Target, a BON domain-containing protein from Cupriavidus: MGGYPAGNQSGAAAPVNPRADPAPMGMAAEMSGATSDRAITMNVKSQLLAEKGLTSSGIQVSTQDGVVRLSGTVKNDSERLTALNATRSVAGVKSVEDAMRVGK

Starting nanobody (VHH), numbered sequentially along its chain: EVQLQASGGGLVQPGGSLRLSCAASGIVSGIAIMSWYRQAPGKQREVVATIVKGDIELYQDSVEGRFTISRDMAKNTVYLQMNSLKPEDTAVYFCNARRAGDSRAQYWGQGTQVTVSS

Folding the sequences together gives this model.
Amino acid sequence: MGGYPAGNQSGAAAPVNPRADPAPMGMAAEMSGATSDRAITMNVKSQLLAEKGLTSSGIQVSTQDGVVRLSGTVKNDSERLTALNATRSVAGVKSVEDAMRVGK
Amino acid sequence: EVQLQASGGGLVQPGGSLRLSCAASGIVSGIAIMSWYRQAPGKQREVVATIVKGDIELYQDSVEGRFTISRDMAKNTVYLQMNSLKPEDTAVYFCNARRAGDSRAQYWGQGTQVTVSS
């Protein structure tokens, strides 16, 4: 069973060459590649936009090494929790930092 | 259960255009997010374009202005119009669907090859 170690790109030199890892992988091979922080950010933004109970427009999203930081303003505590839960569900998210404030 | 069928790939010269289609079938109610990904040989799979609720479009920087994602809600089909194609756009393209609330339940189509070469 081949598995890649989780790779953190922050603080380490980027790989200069692709690495081959011959593993007999089925459906898991589609999920074995590292999800980039850019991809995580885009997917978190899209997930938040899709949430029916989330009408706040002031949420900002950034990602570093799989840690997603949500900041800015939400309308109430219910929408804050909705945003946190939706963000945690996105593939590649290791943890979520809540820096949001409730406000208008 | 959702099934996704991607098509429309092919060989095209630099500067050319292609339109990819991804038809969704099965239990499609609640599918709120549809995306196109691509994977070039030796590179990680990357999201290229996403449409949310059929009207909000997100793009990767390298394709913005050249690619357009759209959705026909009546046909349950999402499209990727690719204009001004470059050799670096060569990849297998995959469509993906996610539900609101929990994106862990996501669905993938089989890939369609796009080759941009003179």

None of these binders was made or tested, so every structure and binding effect described here is a prediction.

## Mutant 1: A105K

The A105K mutant's predicted grip on the target was about the same as the starting design's. Position 105, in the binder's CDR3, made no steady target contact as either alanine or lysine, so the added charge apparently had no partner. The pose shifted and the binder's framework Gln44 settled against target Ala34, with no clear benefit. The starting design remained the baseline.

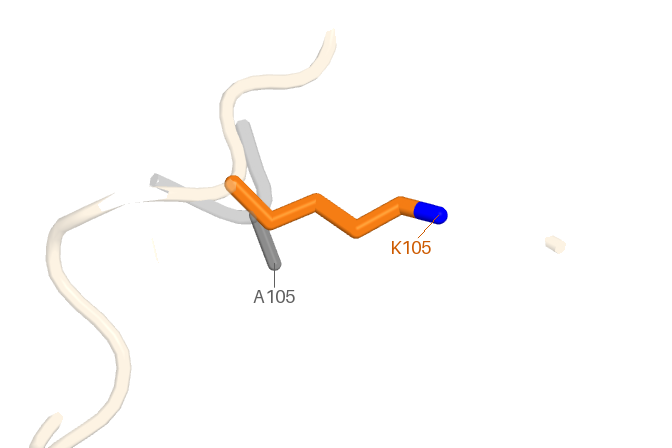
A105K with the old binder laid onto the new pose, the old side chain gray and the new one orange; target residues, blue in these close-ups, are too distant to be drawn. In every panel, a dashed line is a polar contact in that particular model; the text counts only contacts that most of the models share.

## Mutant 2: V28I+A105K

When V28I+A105K was assessed, the binder was predicted to perform much like the baseline. Val28 in CDR1 had no lasting contact with the target, and the slightly longer isoleucine found none either. Lys105 again stayed clear. The pose moved, but both positions seemed to lie outside the interface, and neither replacement was kept.

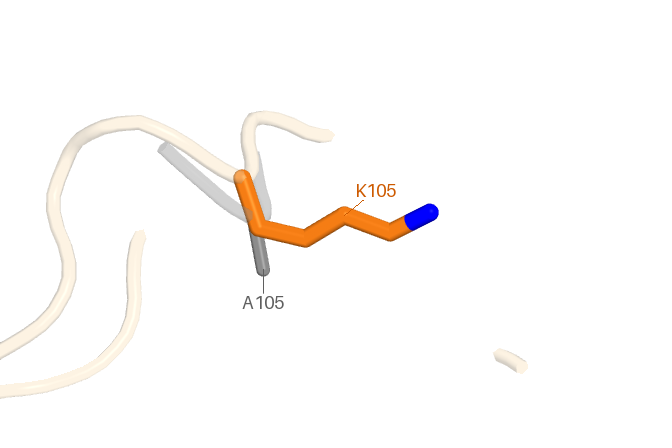
A105K in this double mutant, with the old binder laid onto the new pose and no target residue near enough to draw.

## Mutant 3: L58I+S103V

Had L58I+S103V gone ahead, the baseline would have been the better binder, according to the prediction. In CDR2, Ile58 lay against target Met42, Lys45 and Ser46, just as leucine had. In CDR3, Ser103 had formed hydrogen bonds to target Ser89, including its backbone. Valine has no hydroxyl and simply rested against target Gln47 and Ser89.

As the pose shifted, binder Gln44 met target Ala34, while binder Arg98 lost its packing on target Asn43 and its hydrogen bond to Gln47. The lost polar contacts may explain the decline, though neither replacement could be blamed alone. Both were dropped.

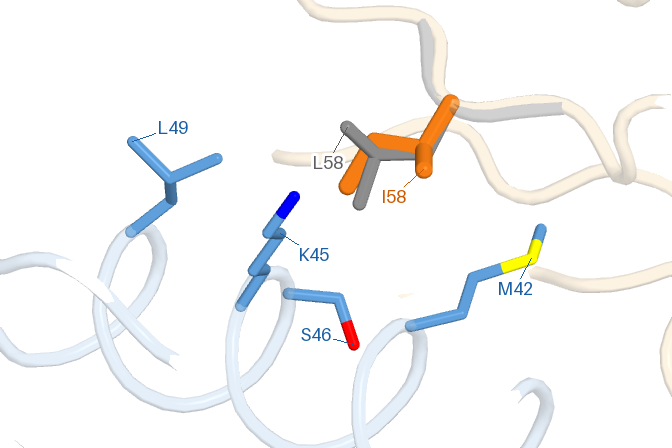
L58I beside target Met42, Lys45, Ser46 and Leu49, with the old binder laid onto the new pose.

## Mutant 4: D102G

The D102G mutant's modelled hold on the target was tighter than before. Asp102 in CDR3 had only grazed target Gln47, and the glycine only brushed Asn85 and Ser89. The pose shifted, and binder Ser103 even lost its hydrogen bonds to target Ser89, so these contacts did not explain the gain.

Glycine allows backbone angles that other residues find difficult, which may have let the loop sit more comfortably. Removing a negative charge from a loop that bound target Glu51 might also have helped. D102G became the baseline.

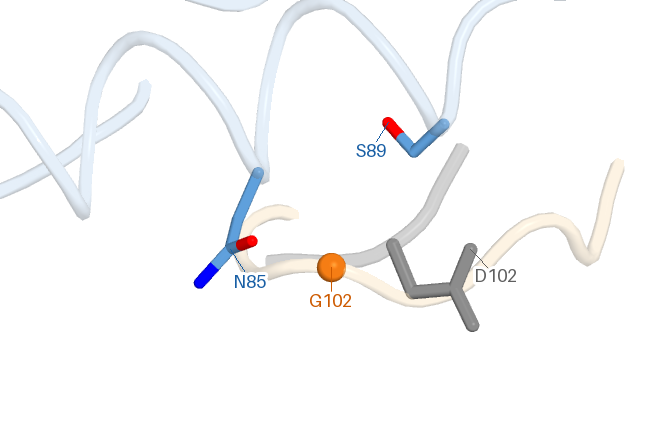
D102G near target Asn85 and Ser89, with the old binder laid onto the new pose.

## Mutant 5: A100Y+G101L

On assessment, A100Y+G101L was predicted to underperform the baseline by a wide margin. Ala100 in CDR3 had sat against target Ala50, and tyrosine kept that contact while also reaching Lys52. Gly101 had made a backbone hydrogen bond to target Glu51, whereas leucine held no steady contact.

The shifted pose also cost the hydrogen bonds from binder Arg98 and the Arg99 backbone to target Gln47, and from binder Arg104 to the target's Arg88 backbone. One or both bulky side chains probably pushed the loop out of its close fit. The pair was discarded.

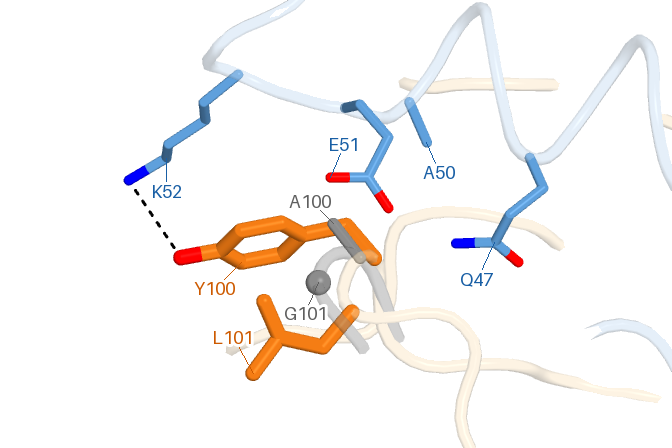
A100Y+G101L with target Gln47, Ala50, Glu51 and Lys52, the old binder laid onto the new pose.

## Mutant 6: I33V+G101V

With I33V+G101V adopted, the baseline would have been the far better binder in the prediction. Ile33 in CDR1 had covered Ser46, Gln47 and Ala50 on a target helix. Valine, one carbon shorter, only skimmed Ser46 and Ala50 in the shifted pose. Val101 gave up glycine's backbone bond to target Glu51 and made only glancing contact with it and Gln47.

Both replacements of Gly101 had therefore lost the same bond, suggesting that this spot suited glycine, although each came with a second change. The baseline stayed.

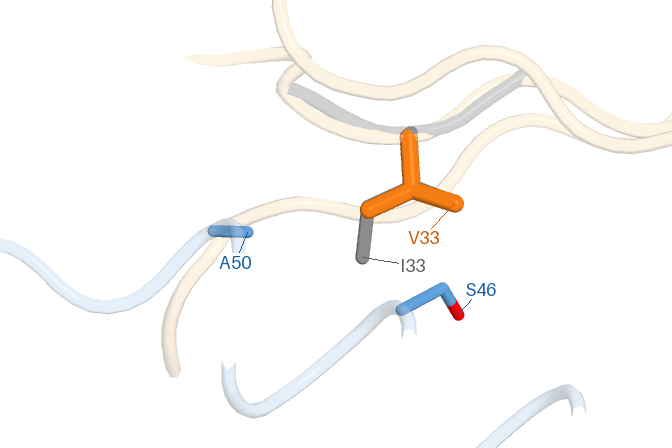
I33V next to target Ser46 and Ala50, with the old binder laid onto the new pose.

## Mutant 7: L58S+R98L

The L58S+R98L mutant's computed grip was far looser than the baseline's, and it could not be placed on the target with confidence. In the baseline, Leu58 lay across target Met42, Lys45, Ser46 and Leu49. Arg98 in CDR3 rested on target Asn43 and hydrogen-bonded to its backbone, as well as to Ser46 and Gln47.

Serine offers little nonpolar surface, and a leucine side chain cannot donate hydrogen bonds as arginine's guanidinium group does. Either loss could have been serious, and the mutant was set aside.

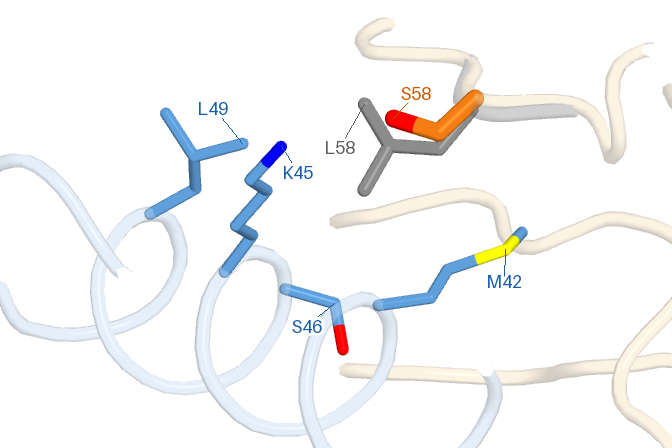
L58S laid onto the earlier design's pose, with target Met42, Lys45, Ser46 and Leu49.

## Mutant 8: I33L+S103R

Once evaluated, I33L+S103R fell short of the baseline in predicted binding. Leu33 touched the same target residues as isoleucine: Ser46, Gln47 and Ala50. Ser103 had been only lightly in touch with target Ser89, and arginine found no steady partner.

The pose shifted, bringing binder Ala100 against target Glu51. Binder Arg104 traded its hydrogen bond to the target's Arg88 backbone for a salt bridge with Glu51 and contact with Asn85. These contacts did not readily explain the decline, and a new salt bridge was evidently no guarantee of improvement. Neither replacement was retained.

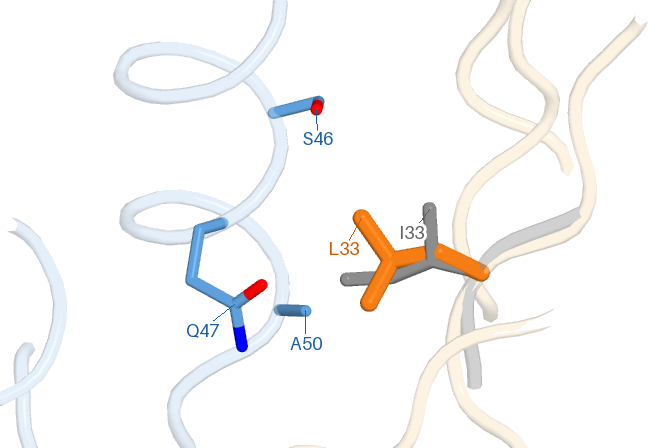
I33L among target Ser46, Gln47 and Ala50, with the old binder laid onto the new pose.

## Mutant 9: V52Y+R98S

Had V52Y+R98S been accepted, the baseline would have far outperformed it in predicted binding. No reliable pose emerged. Val52 in CDR2 had fitted against target Ser46, Leu49 and Ala50, where a tyrosine ring may have been too large. Serine at 98 was probably too short to reproduce arginine's bonds to target Asn43, Ser46 and Gln47.

Both mutants lacking Arg98 had lost a well-defined pose, which pointed to it as an anchor without isolating its effect. The baseline was unchanged.

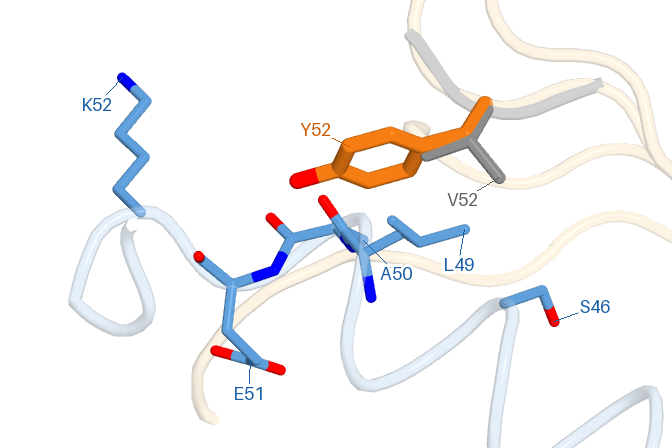
V52Y laid onto the earlier design's pose, with target Ser46, Leu49, Ala50, Glu51 and Lys52.

## Mutant 10: K53R+G102D

The predicted grip of K53R+G102D was looser than the baseline's. Lys53 in CDR2 had leaned on target Ala50. Arginine hydrogen-bonded to that residue's backbone but also pressed against target Lys52, bringing two positive charges together.

The restored Asp102 again just grazed target Gln47. In the shifted pose, binder Ser103 regained its bonds to target Ser89, while binder Arg104 lost its hold on the target's Arg88 backbone and Ser89. Since this undid a favorable replacement, Asp102 alone might account for the result, with charge repulsion possibly adding to it. Gly102 and Lys53 stayed.

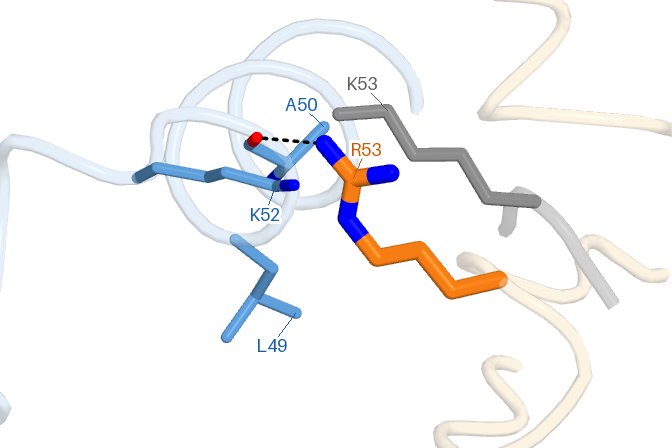
K53R beside target Leu49, Ala50 and Lys52.

## Mutant 11: A100V

Assessed alone, A100V was predicted to underperform the baseline. Valine met target Ala50 as alanine had, but the pose moved and three hydrogen bonds disappeared: the binder's Arg99 backbone to target Gln47, its Gly101 backbone to target Glu51, and its Arg104 to the target's Arg88 backbone.

The same three had gone in the mutant containing Tyr100. Position 100 apparently needed to be small for CDR3 to lie close to the target, and alanine was kept.

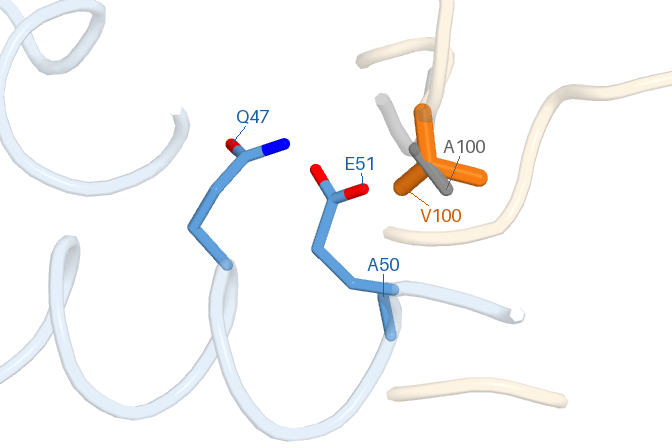
A100V near target Gln47, Ala50 and Glu51, with the old binder laid onto the new pose.

## Mutant 12: I56P

If I56P had gone ahead, the baseline would have been the much stronger predicted binder. Ile56 in CDR2 had made a hydrophobic contact with target Leu49, and with proline the complex had no dependable pose. That was a large effect for a modest contact. Proline restricts the backbone and lacks an amide hydrogen, so it may have distorted CDR2 as a whole. Ile56 remained.

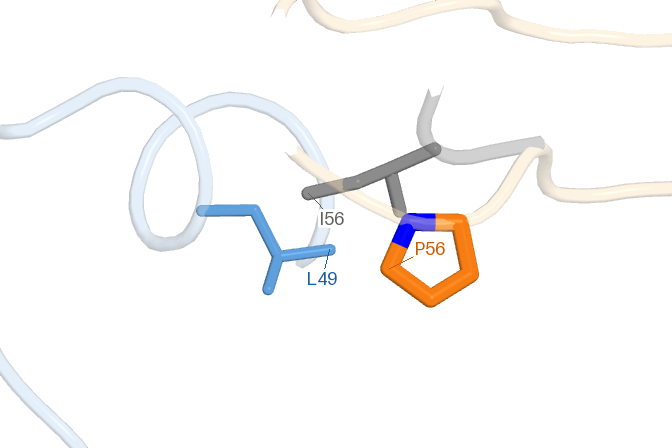
I56P laid onto the earlier design's pose, next to target Leu49.

## Mutant 13: K53G+R104Y

The K53G+R104Y mutant was predicted to hold the target more tightly than before. Gly53 gave up lysine's contact with target Ala50 and made no other. In CDR3, Arg104 had bonded to the target's Arg88 backbone and touched Ser89. In the shifted pose, Tyr104 instead lay against target Gln47, Glu51, Ala86 and Ser89 and hydrogen-bonded to Glu51.

Tyrosine plausibly suited this site because its ring could span two helical segments while it also satisfied a polar partner. Removing a positive charge near target Lys52 may have helped too, so the credit could not be divided. Both replacements joined D102G in the baseline.

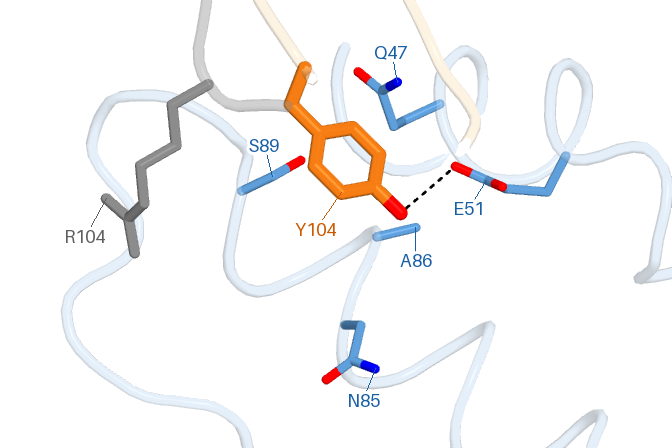
R104Y among target Gln47, Glu51, Asn85, Ala86 and Ser89, with the old binder laid onto the new pose.

## Mutant 14: Y104G

In its assessment, Y104G came out below the baseline for predicted binding. The pose shifted, and glycine kept only a faint touch on target Ser89, losing tyrosine's broad packing and its bond to Glu51. This single replacement supported a contribution from the Tyr104 side chain, though it could not separate ring from hydroxyl. Tyr104 was retained.

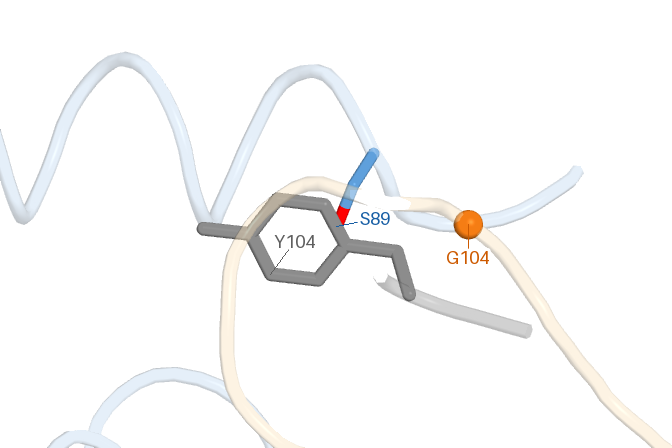
Y104G beside target Ser89, with the old binder laid onto the new pose.

## Mutant 15: R99S

Had R99S been taken up, it would have roughly matched the baseline as a predicted binder. This CDR3 residue hydrogen-bonded to target Gln47 through its backbone, and serine did the same despite a shift in pose. The arginine side chain therefore seemed to add little to the interface. With no clear gain, Arg99 stayed.

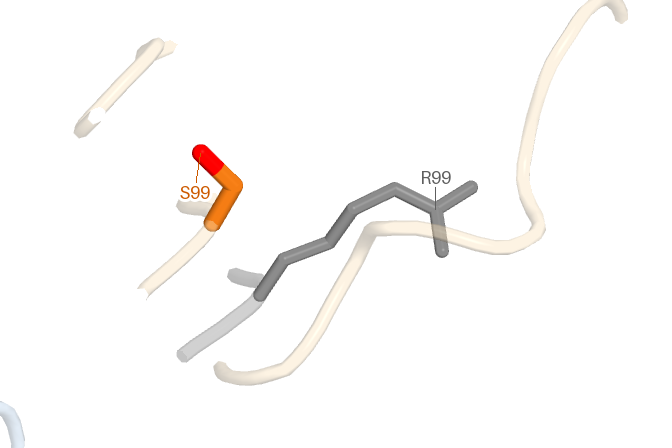
R99S, with no target residue close enough to be drawn.

## Mutant 16: L58K

The L58K mutant's modelled grip was much looser than before. Leu58 had rested on target Ser46 in this baseline, whereas lysine made only marginal contact with Met42 and Leu49. The pose shifted and binder Arg98 lost its hydrogen bond to target Ser46. A charged side chain was probably a poor match for this partly hydrophobic patch, particularly with target Lys45 nearby. Leu58 was kept.

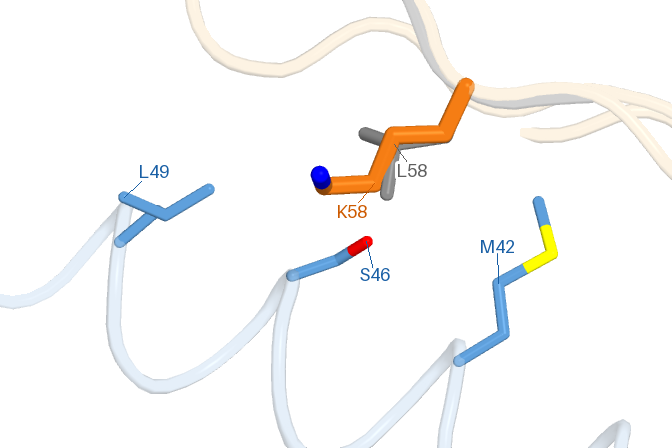
L58K near target Met42, Ser46 and Leu49, with the old binder laid onto the new pose.

## The resulting design and what the predictions favored

The best design carried K53G+D102G+R104Y. It had a confidently modelled interface and was predicted to bind far better than the starting nanobody.

Its sequence: EVQLQASGGGLVQPGGSLRLSCAASGIVSGIAIMSWYRQAPGKQREVVATIVGGDIELYQDSVEGRFTISRDMAKNTVYLQMNSLKPEDTAVYFCNARRAGGSYAQYWGQGTQVTVSS

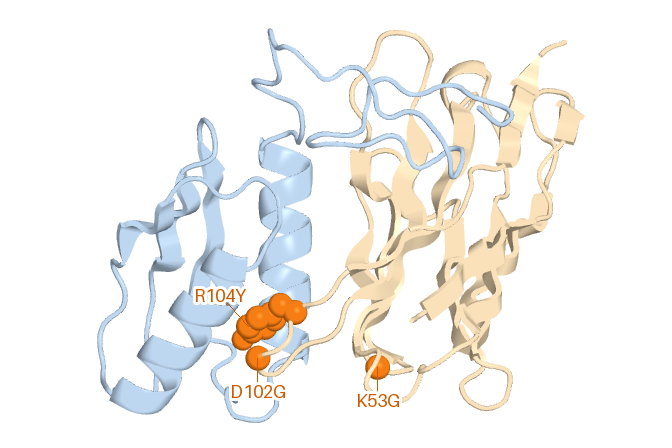
The whole final complex, with the target pale blue, the binder pale orange and the side chains that differ from the start shown as orange spheres.

The interface centered on the target helix running through Arg38 to Ala50. Near one end, the binder's framework supplied Glu46 for a salt bridge with target Arg38, Val47 against Ala39 and Met42, Tyr37 for a hydrogen bond to Asn43, and Gln44 against loop residue Ala34. These positions were never varied.

Farther along, the predictions favored medium-sized aliphatic side chains at binder positions 33, 52 and 58 over target Ser46, Gln47, Leu49 and Ala50. They also favored keeping Arg98 as a long hydrogen-bond donor to target Asn43, Ser46 and Gln47. The evidence for Ile33, Val52 and Arg98 came from paired replacements and was less direct.

In CDR3, the favored arrangement was a run of small residues, Ala100, Gly101 and Gly102, with the loop's backbone bonding to target Gln47 and Glu51, and then Tyr104 reaching from Glu51 across to Ala86 and Ser89. Binder positions 28, 99 and 105 tolerated the replacements tried, and position 53 needed no side chain alongside Tyr104. The predictions argued against bulk at 100 and probably 101, aspartate at 102, proline at 56, lysine at 58 and stripping the side chain from 104.